The binder covers a largely hydrophobic surface of a transglutaminase-like domain-containing protein from Rhodobacterales, where tryptophans and aliphatic side chains from helices, strands and loops lie among several arginines. The binder is a 63-residue minibinder with three helices.

Target sequence: MAVDPVQASLNGRFTYRPDRGESWRILTGEDPVEGDCEDYALTLIWLYEARSMLRFWWGLITLKYVLWHCTGPGGGGHVVVWCRGRGWTDNIQRKMVPNLPPTYRRRFPYILPTLLLKFGLRPLLSRR

Starting binder sequence: QSEETERALALVARVFAPTARSMSPEGRRKFLDIVRDNAEEMGQDPELREAVEPFLRLIYSLA

All structures and binding effects here are computed, and none is measured. Each step makes one or more substitutions in the template, the best design so far, and is compared with it.

Q: Binder Ala8 in helix 1 rests on target Pro113, and binder Met42 in helix 2 lies against target Leu63 and Trp82. What does A8G+M42F do?

A: Predicted affinity is lower, and no reliable binding arrangement emerges. Glycine may weaken the helix and phenylalanine may fit poorly, but this step cannot separate their effects.

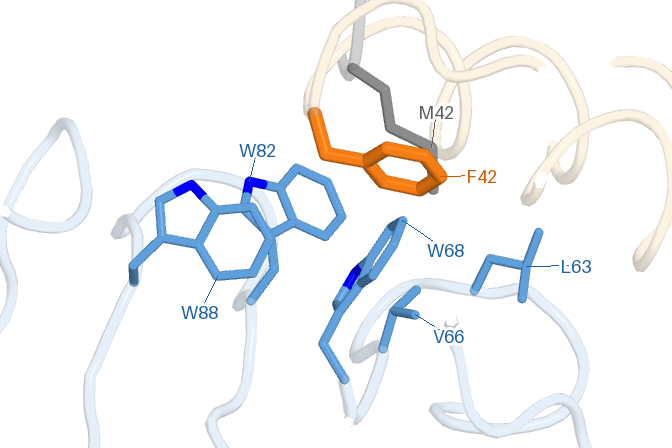
M42F near target Leu63, Val66, Trp68, Trp82 and Trp88, with the old side chain gray, the new one orange and target residues blue. Here and below, any dashes link polar atoms that lie close in one sampled model; the description keeps to bonds found in a majority of the models.

Q: Binder Glu47 in helix 3 lies against target Arg106 and forms a salt bridge with it. What happens when it changes together with Met42, in M42G+E47F?

A: The calculation disfavors the pair and cannot place the binder with confidence. Removing methionine's packing, removing the negative charge or adding a bulky ring could each contribute.

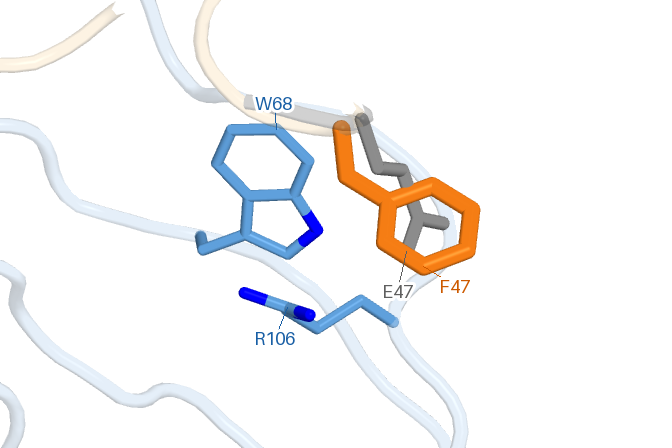
E47F beside target Trp68 and Arg106.

Q: How does E47M fare, replacing only that salt-bridging glutamate?

A: Predicted affinity is about the same, and the template is kept. Met47 touches target Trp68, Arg106 and Arg107, while other contacts rearrange. The new packing may offset the lost salt bridge.

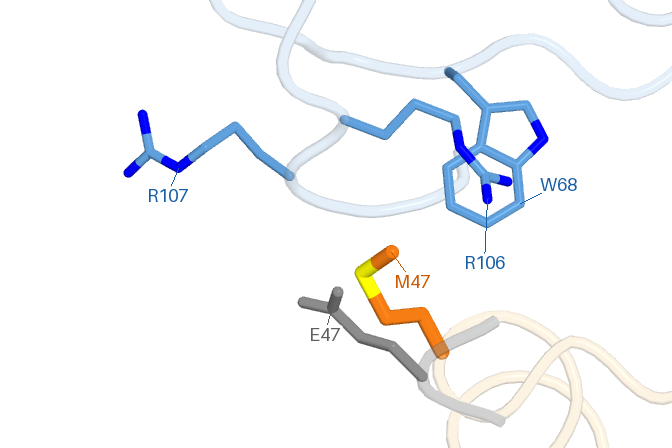
E47M with target Trp68, Arg106 and Arg107, the old binder overlaid on the new pose.

Q: Binder Asn38 in helix 2 hydrogen-bonds to the target's Thr62 backbone and Arg84, and packs against its Leu63 and Arg84. What follows from N38D?

A: It is predicted to impair binding, and the pose becomes uncertain. Aspartate has a similar shape but lacks the amide NH2, so it probably cannot keep the bond to the target backbone.

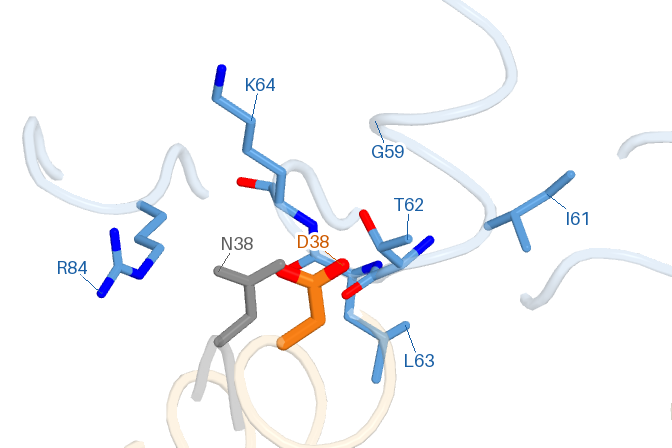
N38D overlaid on the earlier pose, with target Gly59, Ile61, Thr62, Leu63, Lys64 and Arg84.

Q: What about N38G, at the same hydrogen-bonding asparagine?

A: Predicted affinity is lower, with no dependable pose. Glycine offers no side chain for bonding or packing and is a poor helix former, either of which could explain the result.

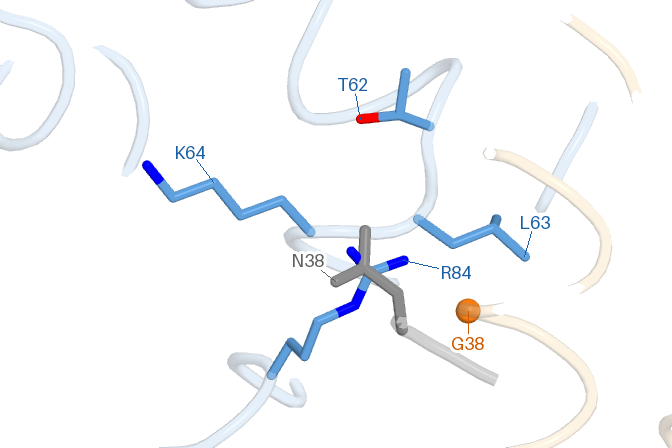
N38G with target Thr62, Leu63, Lys64 and Arg84.

Q: What does M42F do alone, where the binder's methionine meets target Leu63 and Trp82?

A: It is disfavored even without A8G, and the binder's placement is unresolved. A rigid ring may be unable to settle where flexible methionine does.

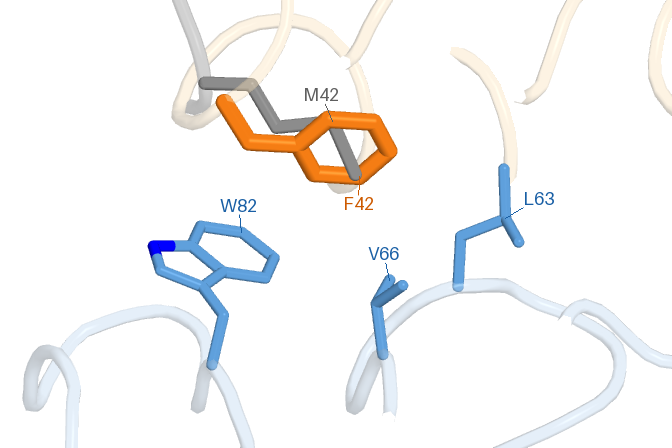
M42F with target Leu63, Val66 and Trp82.

Q: Binder Val12 in helix 1 sits against target Pro113. What is the effect of V12Q?

A: Predicted affinity is much higher, and this variant becomes the template. Gln12 packs against target Leu63 and Ile111 and hydrogen-bonds to the backbone of target Leu112. The binder shifts, bringing its Thr5 onto target Trp68 and Pro109 and its Ala8 onto that proline, while helices 2 and 3 give up some packing. Glutamine's length probably lets it cross hydrophobic side chains and reach a polar backbone group.

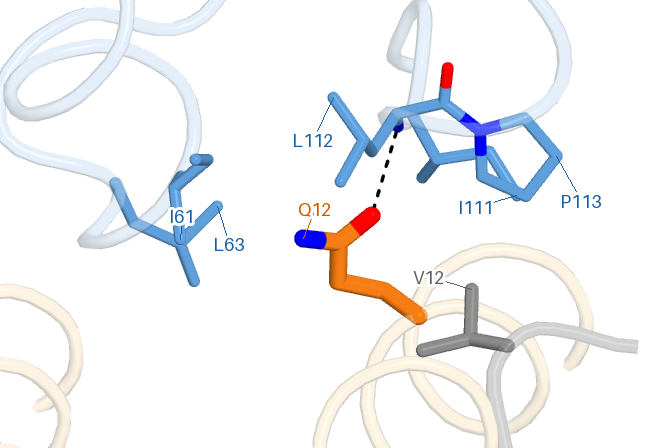
V12Q with target Ile61, Leu63, Ile111, Leu112 and Pro113, the old binder overlaid on the new pose.

Q: Binder Glu41 in helix 2 lies against target Trp82, forms a salt bridge with target Arg84 and hydrogen-bonds to the target's Gly85 backbone. How does E41G compare?

A: The calculation disfavors it. Gly41 only grazes target Trp82. The backbone of binder Asp37 gains a hydrogen bond to target Arg84, and binder Asn38 reaches target Lys64, but these apparently cannot replace the glutamate's interactions.

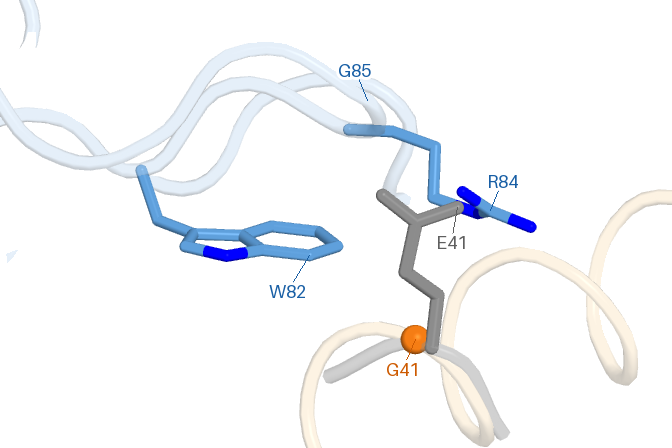
E41G with target Trp82, Arg84 and Gly85.

Q: Binder Gln12 touches target Leu63 and Ile111 and bonds to the target backbone. What does Q12I do?

A: It is predicted to impair binding greatly. The pose shifts and Ile12 keeps only target Ile111, while binder Thr5 leaves target Pro109 and binder Leu11 leaves target Ile111. Like valine, isoleucine is beta-branched and nonpolar, which suggests that this position needs glutamine's reach and amide.

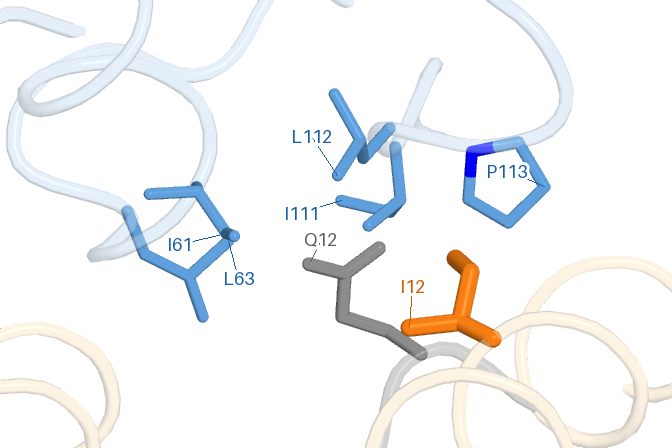
Q12I with target Ile61, Leu63, Ile111, Leu112 and Pro113.

Q: In the Gln12 template, binder Asn38 still bonds to the target's Thr62 backbone and Arg84. How does N38G fare here?

A: Predicted affinity is much lower, and no trustworthy pose is found. The hydrogen bond from helix 1 seemingly cannot stand in for those made by Asn38.

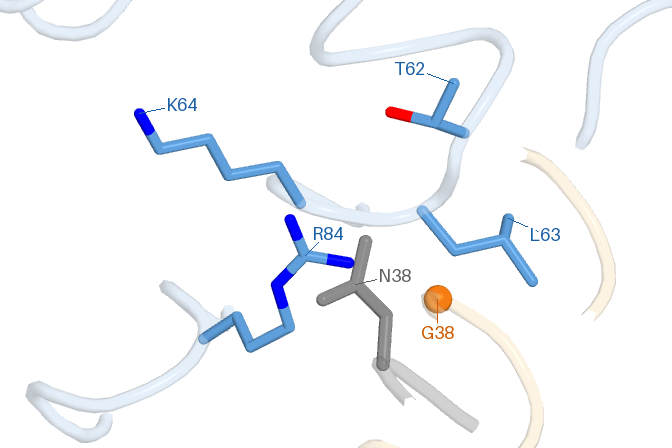
N38G beside target Thr62, Leu63, Lys64 and Arg84.

Q: Binder Ile34 in helix 2 rests on target Thr62. What comes of I34L?

A: The calculation strongly disfavors it, leaving the binding geometry undetermined. The side chains differ only in branching, so shape may matter here, but the contacts do not explain so large an effect.

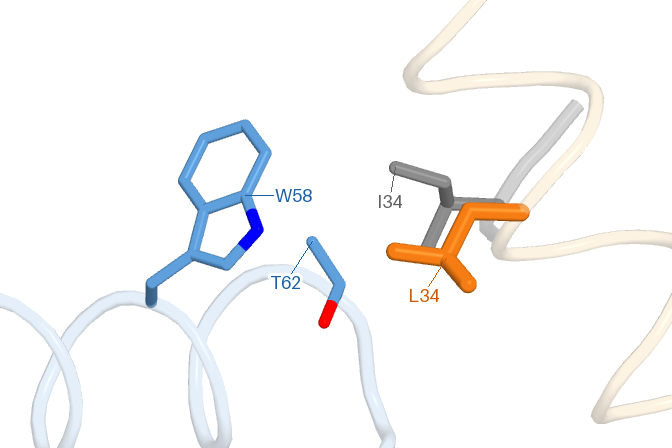
I34L overlaid on the earlier pose, with target Trp58 and Thr62.

Q: Binder Phe16 in helix 1 lies against target Ile61. What is the result of F16L?

A: It is predicted to improve binding and joins the template. Leu16 only brushes target Ile61, while binder Met42 gains contact with target Trp68. The smaller side chain may let the helices settle more comfortably, though the contacts give no clear cause.

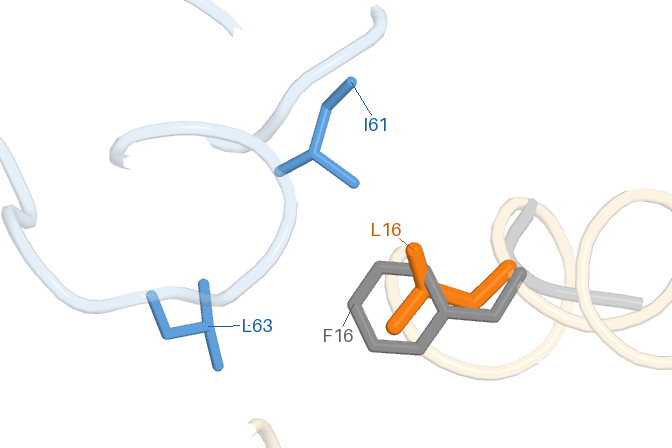
F16L with target Ile61 and Leu63.

Q: At the binder's N-terminus, Gln1 lightly touches target Arg106 and Arg107, while binder Thr19 in helix 1 has no consistent target contact. What does Q1S+T19I do?

A: Predicted affinity is higher, and both substitutions are carried forward. The backbone of Ser1 hydrogen-bonds to that of target Arg107, Ile19 just reaches target Ile61, and binder Gln12 gains a bond to the backbone of that same Ile61. Helix 1 may be better seated, but neither substitution can be credited alone.

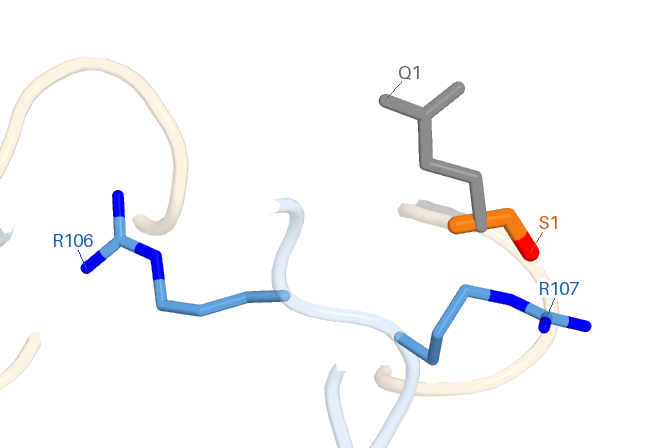
Q1S with target Arg106 and Arg107.

Q: Binder Met23, in the loop after helix 1, leans on target Trp58. How does M23L compare?

A: Predicted binding is essentially unchanged, so the template keeps methionine. Leu23 makes no lasting contact with the target, suggesting that this packing contributes little.

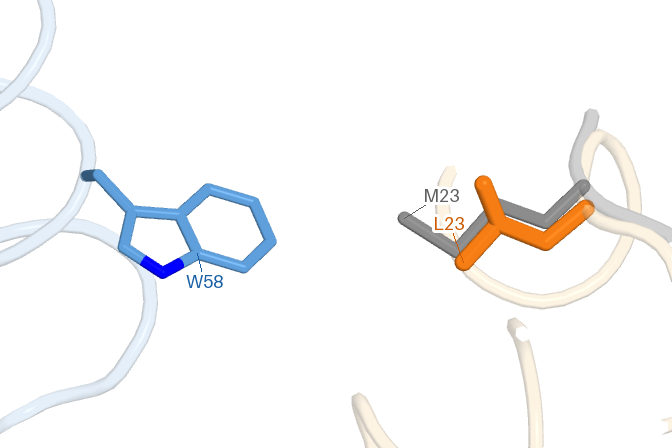
M23L with target Trp58.

Q: Binder Asn38 now bonds to the target's Thr62 backbone and touches its Leu63, Lys64 and Arg84. What does N38G do in this template?

A: It is predicted to impair binding. Gly38 has only faint contact with target Trp82 and Arg84. The backbone of binder Ile34 gains a bond to that arginine, but binder Gln12 loses its bond to target Ile61 and binder Met42 leaves target Trp68. Asparagine thus seems to help align other parts of the interface.

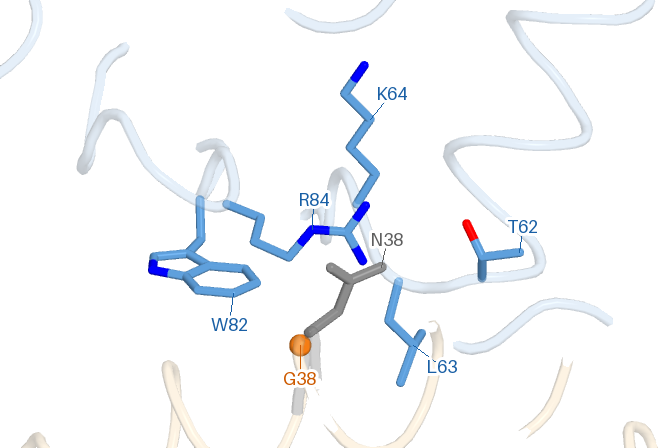
N38G with target Thr62, Leu63, Lys64, Trp82 and Arg84.

Q: Binder Glu41 lies against target Trp82 and Arg84 and bonds to the target's Gly85 backbone. What happens with E41K?

A: Predicted affinity is much lower, and the binder has no well-defined placement. Like glycine, lysine cannot accept glutamate's hydrogen bond, and its positive charge is probably also repelled by target Arg84.

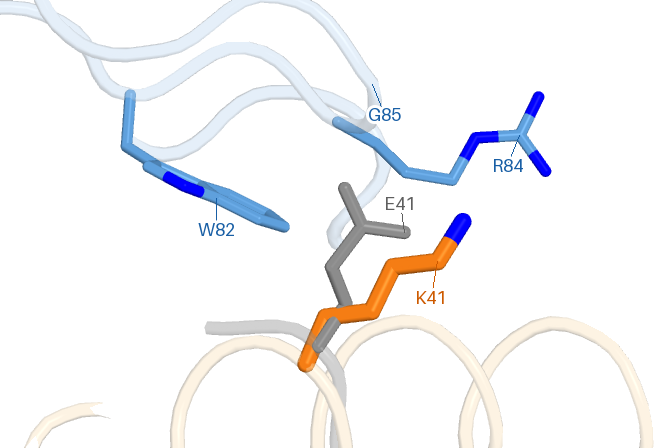
E41K overlaid on the earlier pose, with target Trp82, Arg84 and Gly85.

The best design in the series carries Q1S+V12Q+F16L+T19I. Its predicted affinity is much higher than that of the start, and its interface is modelled with confidence.

Final binder sequence: SSEETERALALQARVLAPIARSMSPEGRRKFLDIVRDNAEEMGQDPELREAVEPFLRLIYSLA

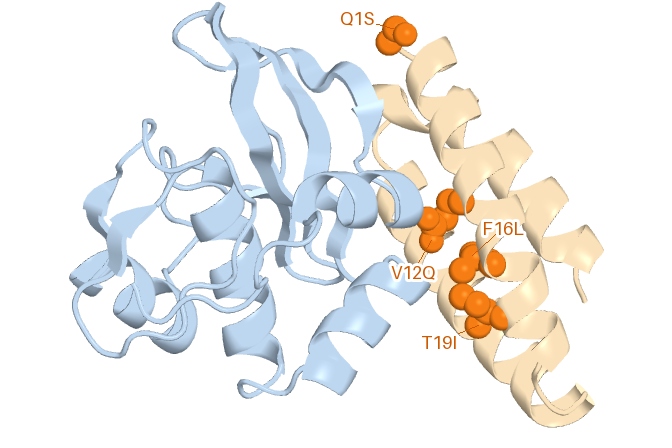
The whole final complex, with the target pale blue, the binder pale orange and side chains that differ from the start as orange spheres.

The predictions favor a binder that combines hydrophobic packing with hydrogen bonds to the target backbone. Amides suit binder positions 12 and 38: Gln12 reaches the backbone of target Ile61 and Leu112, and Asn38 that of target Thr62. Position 41 favors glutamate, beside target Arg84 and Gly85. Around these, the calculation prefers beta-branched Ile34, flexible Met42, leucine over phenylalanine at 16, and Ser1 with Ile19 as a pair. Binder positions 23 and 47 appear more tolerant, accepting leucine and methionine respectively.

For predicted affinity, the choices to avoid in the binder are valine or isoleucine at 12, leucine at 34, glycine or aspartate at 38, glycine or lysine at 41, and phenylalanine at 42.